User: A glutamate sits on a helix beside a pair of leucines, putting a charge at the edge of a hydrophobic patch. The site belongs to a carrier domain-containing protein from Streptomyces. What suits a nanobody here?

Target: MEETWDPEFEETLRAFLPDMNPEDVLSPDTDLVLAGLNSIGTVELLLALENRYEVAVPDEFLESSMFGTPASLWKVFSGLRSSD

Starting nanobody: QVQLQESGGGLVQAGGSLRLSCAASGTFFRINLMGWYRQAPGKERELVASILSSTLTAYADSVKGRFTISRDNAKNTVYLQMNSLKPEDTAVYYCAVRVTDEESGRRRYEYWGQGTQVTVSS

Predicted starting complex, target first:
Amino acid sequence: MEETWDPEFEETLRAFLPDMNPEDVLSPDTDLVLAGLNSIGTVELLLALENRYEVAVPDEFLESSMFGTPASLWKVFSGLRSSD
Amino acid sequence: QVQLQESGGGLVQAGGSLRLSCAASGTFFRINLMGWYRQAPGKERELVASILSSTLTAYADSVKGRFTISRDNAKNTVYLQMNSLKPEDTAVYYCAVRVTDEESGRRRYEYWGQGTQVTVSS
Repeated sequence: MEETWDPEFEETLRAFLPDMNPEDVLSPDTDLVLAGLNSIGTVELLLALENRYEVAVPDEFLESSMFGTPASLWKVFSGLRSSD
Repeated sequence: QVQLQESGGGLVQAGGSLRLSCAASGTFFRINLMGWYRQAPGKERELVASILSSTLTAYADSVKGRFTISRDNAKNTVYLQMNSLKPEDTAVYYCAVRVTDEESGRRRYEYWGQGTQVTVSS
């Protein structure tokens, strides 16, 4: 029921989704590629989120599937935040 | 401390090729990201290509299909193969790496090369 990412995650993510209208709902299963995330945007999004949460994403998580939806992306960062 | 040594730049005619290298050395925990940026006179530095992991690479649209980034993990070296070069590719190319202290896991450190000039004549 509660799968809510914090507001700063959504704000950061939306900056890299140029094909998404402001009124569209960002749902856990939104297709980020269809929303406009391209390969350079993937790098910039990763860097922005790592800076925001002061973490480094381990290489084993850096797969294309990580960047498929908000849920897959948030799962990685929420897990890294709660450890240490 | 990470030290970056770039090589491979120079002057080439349009349609030609160059291969840039960037070797990282020094005391570091793990290199998370290696990439190439470029800066043309009067313009902001832009990301050209990066290698996020062994299976995930990214390219700027302007170079996609012409440039290939690759990594030699044994040497901590990243390469940028630049084919079908255009005068618009003229810029200083900078290698950048991000490294992590595995024990803390909190902070990333960013290191930049000094840059190598690539000049594409028509």

Reply: That glutamate is the target's Glu50, next to Leu46 and Leu47. The nanobody's CDR3 meets this helix, while CDR2 reaches target Ser39, Ile40, Val43, Leu62 and Phe67. All structures and effects on binding here are computed predictions, not measurements. Numbering is sequential along each chain, with no antibody scheme.

User: The first candidate makes two nanobody replacements, L52Y and R108F. Leu52 touches target Val43; Arg108 lies against target Glu50 and Ala56, salt-bridging the glutamate and hydrogen-bonding to Asn51. How does it fare?

Reply: It ranks higher and becomes the working design. Tyr52 contacts target Leu46, Leu47, Glu50 and Leu62 and hydrogen-bonds to Glu50, while Phe108 covers target Glu50, Val55 and Ala56. Binder Arg98 takes over the salt bridge. The rings probably bury more nonpolar surface while the glutamate keeps polar partners, though this comparison cannot separate the replacements.

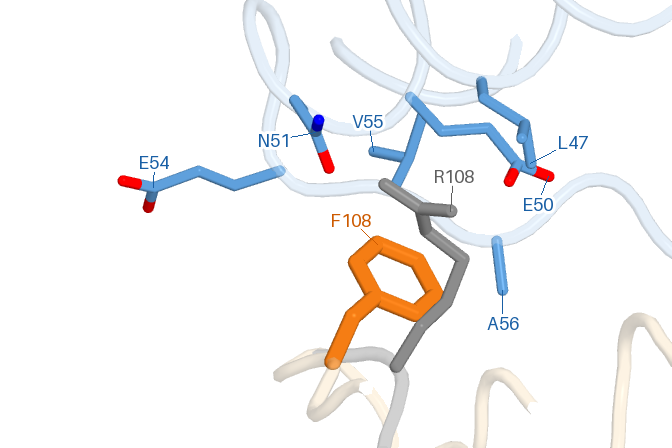
R108F near target Glu50, Val55 and Ala56, with the old side chain gray, the new one orange and target residues blue. Dashes in these pictures mark polar contacts in a single prediction; the text follows the consensus of the predictions, so the two can differ.

User: What about Y52W, given that Tyr52 spans the target's leucines and Glu50?

Reply: It is predicted to weaken binding, so tyrosine stays. Trp52 touches target Val43, Leu46 and Leu62 but loses Leu47 and Glu50. A larger ring apparently cannot make up for tyrosine's fit and hydrogen bond.

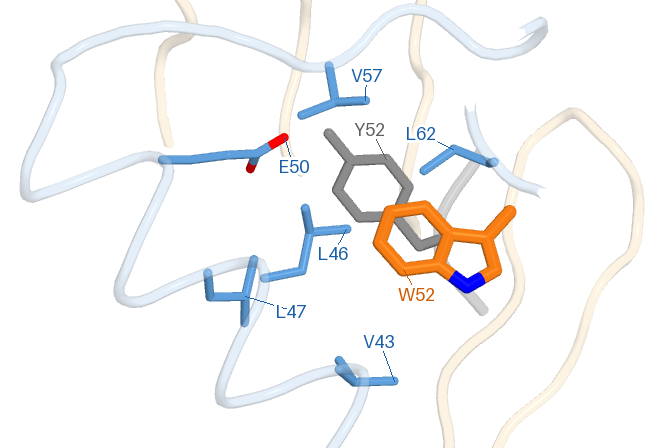
Y52W among target Val43, Leu46, Leu47, Glu50 and Leu62.

User: And S53N with F108W? Ser53 now hydrogen-bonds to target Asp59, and Phe108 rests on target Glu50, Val55 and Ala56.

Reply: The pair ranks lower and is dropped. The nanobody cannot be placed reliably, so contacts offer no explanation.

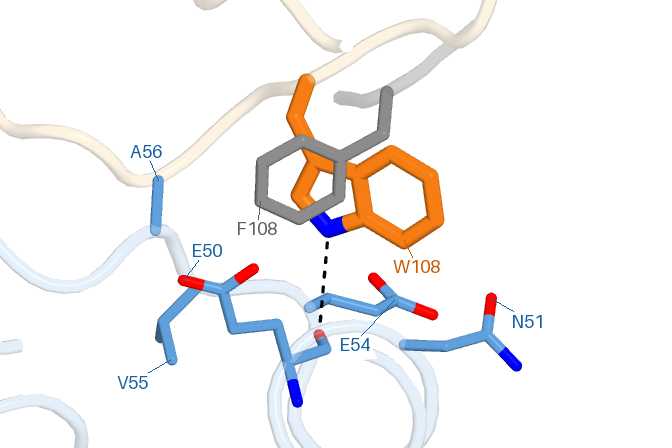
F108W beside target Glu50, Asn51, Val55 and Ala56.

User: Suppose T100N accompanies F108Y. Thr100 only grazes target Ala56, part of the surface under Phe108.

Reply: This candidate is less likely to bind, by the model. Neither new residue holds a consistent contact, and binder Arg98 loses its hydrogen bond to target Asn51. An added hydroxyl may suit position 108 poorly, but T100N could also be responsible.

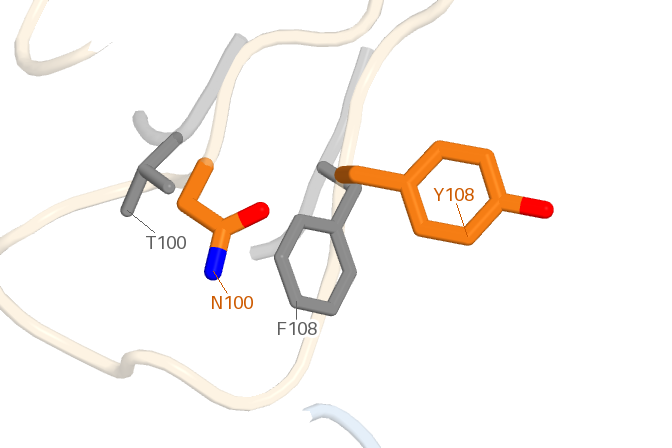
F108Y and T100N, with the old binder laid onto the new pose and no target residue close enough to draw.

User: What of S50R, T57V and A58T? Binder Ser50 and Thr57 brush target Val43 and Ser39 respectively, and Ala58 sits against both and target Ile40.

Reply: Together they are predicted to impair binding severely. No dependable pose emerges; crowding by larger side chains is plausible, but only a guess.

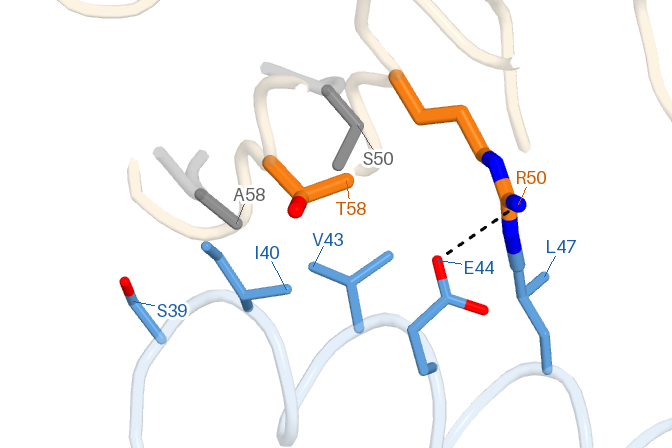
A58T and S50R near target Ser39, Ile40 and Val43.

User: How about Y52M with R98L? Both old residues engage target Leu47 and Glu50, and Arg98 also hydrogen-bonds to target Asn51.

Reply: That ranks far lower. The geometry is uncertain, but removing both of these polar partners of target Glu50 is a likely cost.

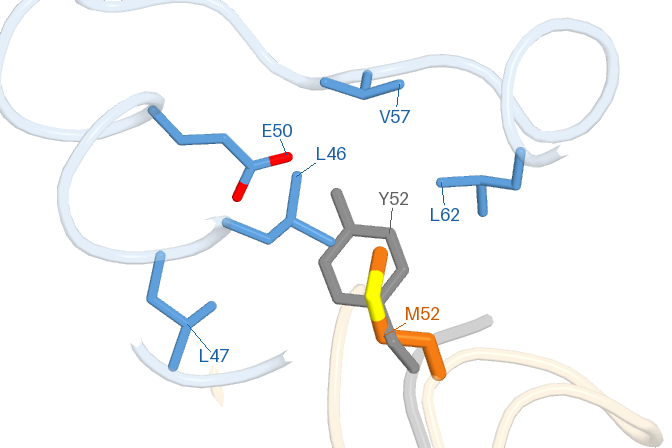
Y52M laid onto the earlier design's pose, near target Leu46, Leu47, Glu50 and Leu62.

User: Binder Glu110 has no lasting contact with the target. What does E110W do?

Reply: It is predicted to improve binding and joins the working design. Trp110 reaches target Leu47, probably extending the hydrophobic cover over that helix. Binder Tyr52 also gains a hydrogen bond to the backbone of target Val57.

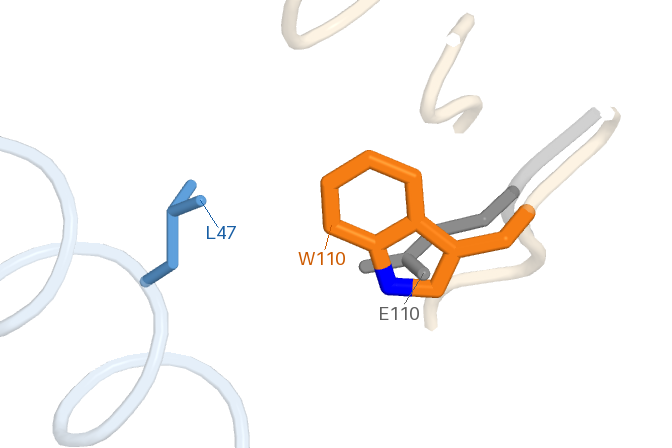
E110W beside target Leu47.

User: And Y59Q, where binder Tyr59 hydrogen-bonds through its backbone to target Ser39?

Reply: The replacement is predicted to be neutral and is not kept. Gln59 makes the same backbone bond, which presumably depends little on the side chain.

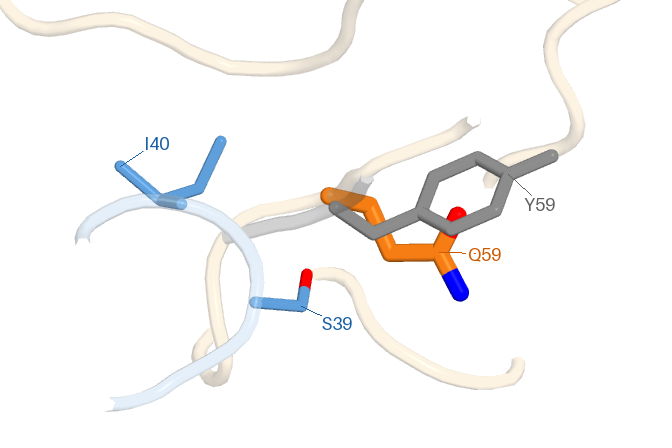
Y59Q near target Ser39 and Ile40.

User: What happens with E103D? Binder Glu103 makes no persistent contact.

Reply: It ranks about the same, and Glu103 stays. Asp103 is similarly unengaged, so shortening this side chain seems to matter little.

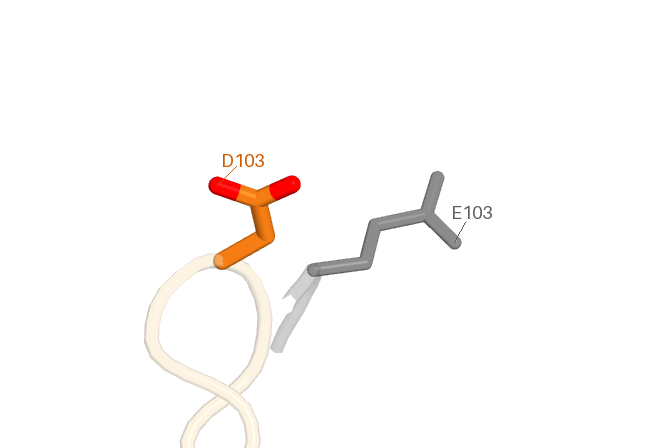
E103D, with no target residue near enough to draw.

User: Consider Y52I, T55V and R106G. Tyr52 bonds to target Glu50 and Val57, Thr55 skims target Asp59 and Leu62, and Arg106 salt-bridges target Asp84.

Reply: The combination is predicted to be strongly deleterious. Ile52 touches only target Val43 and Leu46, without hydrogen bonds, and Gly106 gives up the salt bridge. Binder Val55 settles on target Asp59 and Leu62, and polar contacts appear elsewhere, but the losses apparently outweigh these gains.

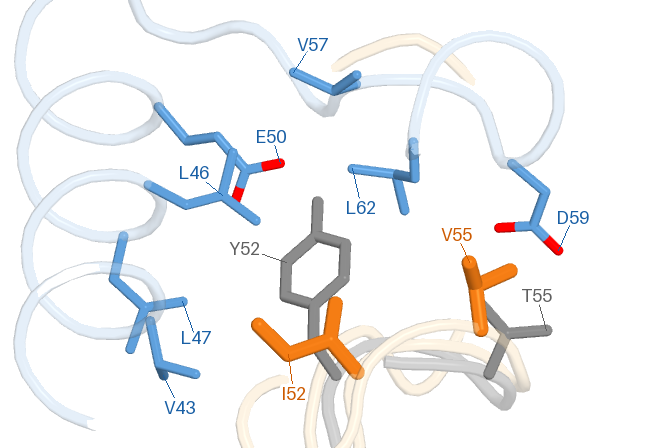
Y52I and T55V near target Val43, Leu46, Glu50, Asp59 and Leu62.

User: What about S53Y and T55Y? Ser53 hydrogen-bonds to target Asp59, which Thr55 only brushes.

Reply: They rank much lower. Tyr53 leans on target Asp59 and Leu62 without that bond, Tyr55 finds no stable partner, and binder Tyr52 and Arg98 lose bonds to the target's backbone. The added bulk may shift the loop.

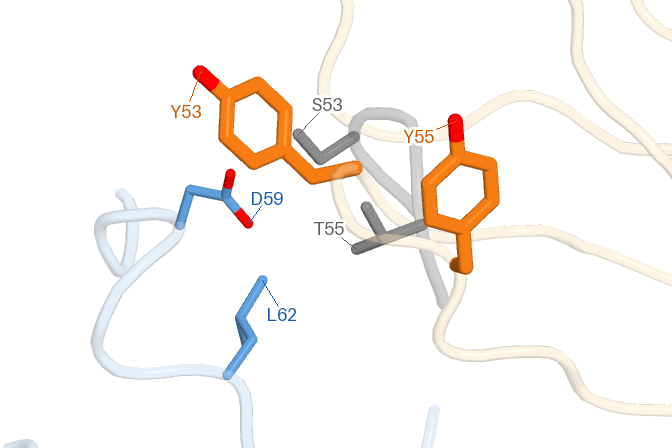
S53Y and T55Y with target Asp59 and Leu62.

User: Y52L alone restores the starting residue, where tyrosine touches the target's leucines and bonds to its Glu50 and Val57. What follows?

Reply: Predicted binding weakens sharply. Leu52 touches just target Val43 and Leu62 and makes neither hydrogen bond. This isolates position 52 and suggests that tyrosine's reach and hydroxyl matter.

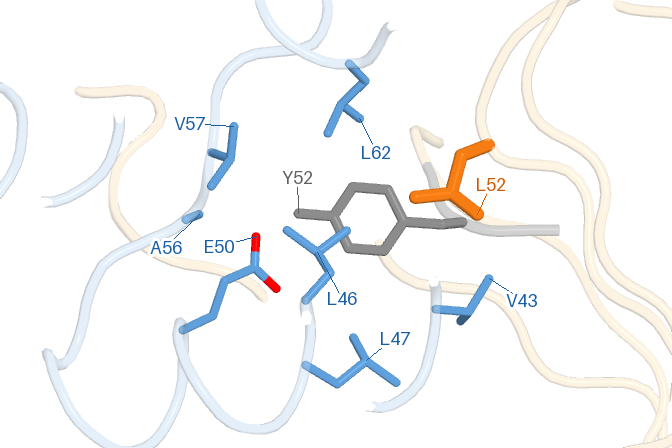
Y52L among target Val43, Leu46, Leu47, Glu50, Val57 and Leu62.

User: How do N32D, T55V and G105P fare? The old contacts are all faint: Asn32 with target Leu47 and Glu50, Thr55 with target Asp59 and Leu62, and Gly105 with target Ala56.

Reply: They are predicted to strengthen binding, and all enter the working design. Binder Val55 rests on target Leu62 and Glu63, Pro105 meets target Glu54, and binder Arg30 gains a salt bridge to target Asp59. Added packing and a stiffer CDR3 may offset Asp32 lying near the like-charged target Glu50, along with lost hydrogen bonds to target Val57 and Asn51. No single replacement can be credited.

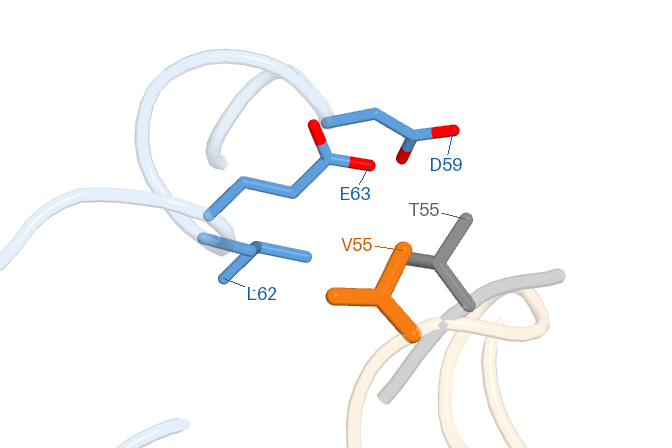
T55V beside target Asp59, Leu62 and Glu63.

User: Binder Phe108 now lies against target Glu50 and Asn51. What does F108N do?

Reply: It makes the nanobody far less likely to bind, by the model. Asn108 hydrogen-bonds to target Asn51, but the ring's packing is gone, and binder Arg106 leaves target Ala56. The bond seems a poor trade for buried surface.

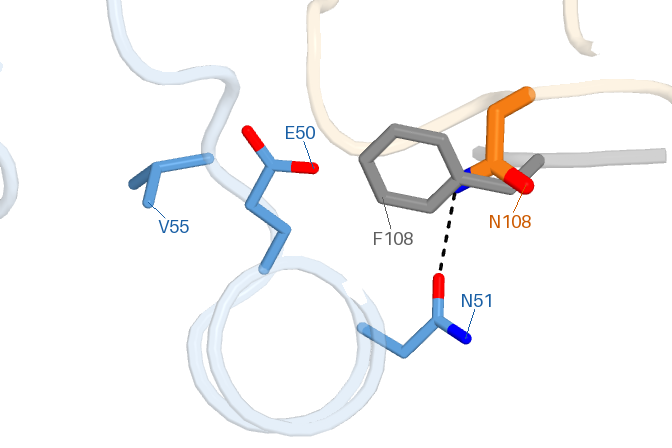
F108N near target Glu50, Asn51 and Val55.

User: And F108Q, putting a longer amide where the ring meets those same residues?

Reply: This also ranks far lower. Gln108 hardly reaches target Glu50 and Asn51, and binder Pro105 and Arg106 lose packing contacts. Phenylalanine may help seat the surrounding loop.

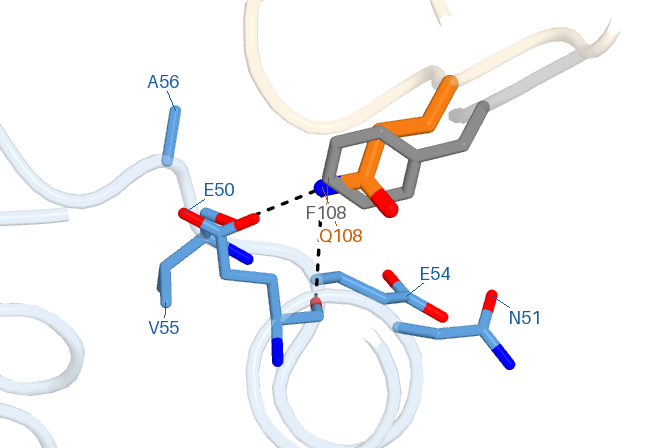
F108Q near target Glu50, Asn51, Glu54 and Ala56.

User: What does Y52L do in this working design, where Tyr52 still spans the target's leucines and bonds to its Glu50?

Reply: Again it is predicted to impair binding greatly. Leu52 keeps only target Leu62, and binder Arg98 slips off target Leu47. The newer replacements apparently cannot substitute for the tyrosine.

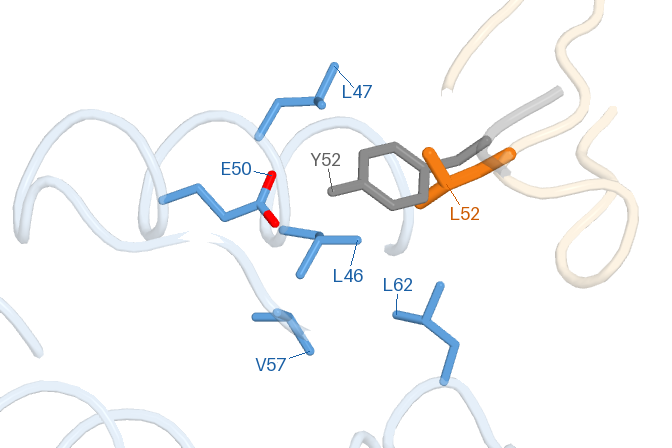
Y52L with target Leu46, Leu47, Glu50 and Leu62.

User: Take S50V, T57A and F108Y. Binder Ser50 and Thr57 lightly touch target Val43 and Ser39, while Phe108 covers target Glu50 and Asn51.

Reply: This candidate ranks much lower. Val50 gains packing on target Val43, and Ala57 stays marginal. Tyr108 trades its packing for a hydrogen bond to target Asn51, and neighboring CDR3 contacts loosen. That resembles F108N, making position 108 a suspect without isolating it.

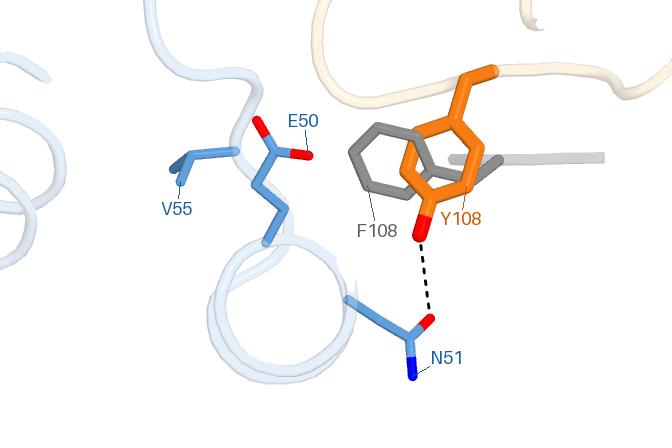
F108Y beside target Glu50, Asn51 and Val55.

User: What about R98T? Arg98 lies on target Leu47 and salt-bridges Glu50.

Reply: It is predicted to be highly deleterious. There is no trustworthy pose to inspect, but threonine is short and uncharged, so it probably supplies neither interaction.

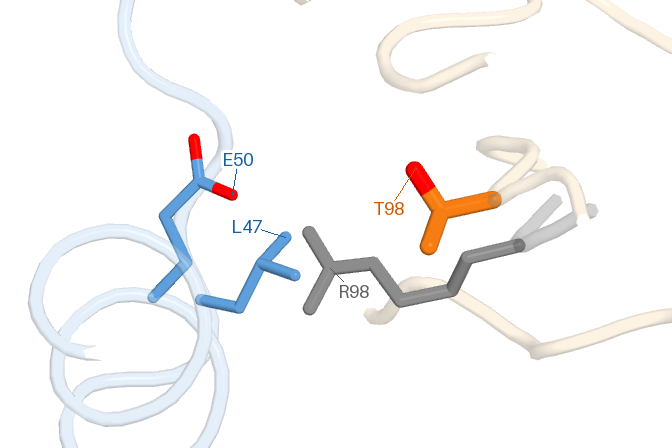
R98T near target Leu47 and Glu50.

User: And R30Y, where Arg30 pairs with target Asp59?

Reply: It ranks lower, so arginine stays. Tyr30 holds no regular contact, suggesting that the salt bridge contributes.

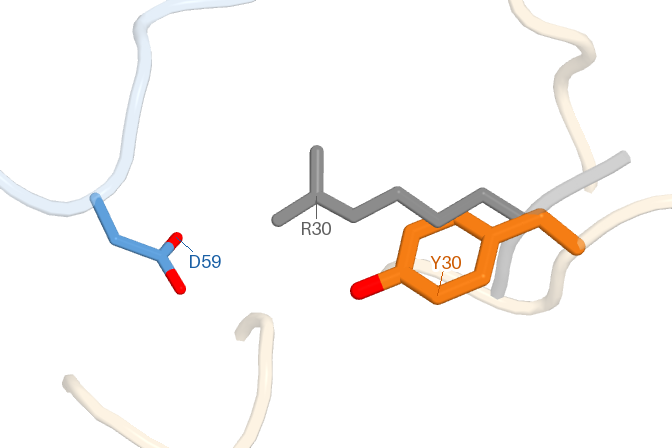
R30Y with target Asp59.

User: Which design is best overall?

Reply: The working design carrying N32D, L52Y, T55V, G105P, R108F and E110W ranks far higher than the start, and its interface is predicted with confidence.

Its sequence: QVQLQESGGGLVQAGGSLRLSCAASGTFFRIDLMGWYRQAPGKERELVASIYSSVLTAYADSVKGRFTISRDNAKNTVYLQMNSLKPEDTAVYYCAVRVTDEESPRRFYWYWGQGTQVTVSS

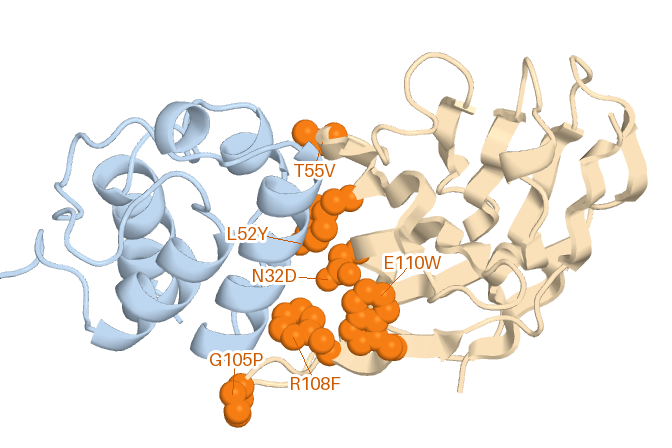
The whole final complex, with the target pale blue, the binder pale orange and side chains that differ from the start as orange spheres.

User: What does this target want from a binder?

Reply: The predictions favor covering its leucine patch while giving its Glu50 polar partners. Three binder positions carry the most weight: tyrosine at 52 for ring packing and a hydrogen bond, arginine at 98 for reach and positive charge, and phenylalanine at 108 for a flat, nonpolar face against target Glu50 and Asn51.

Around these, they favor Trp110 over target Leu47 and Arg30 opposite target Asp59, where the small Ser53 also hydrogen-bonds. Binder Asp32, Val55 and Pro105 are supported only as a group.

They disfavor leucine or tryptophan at 52, amides at 108, and loss of either arginine. Larger rings at 108 and extra bulk at binder positions 50, 53, 55 and 58, beyond that of the final design, also look risky, though that evidence comes only from combined replacements.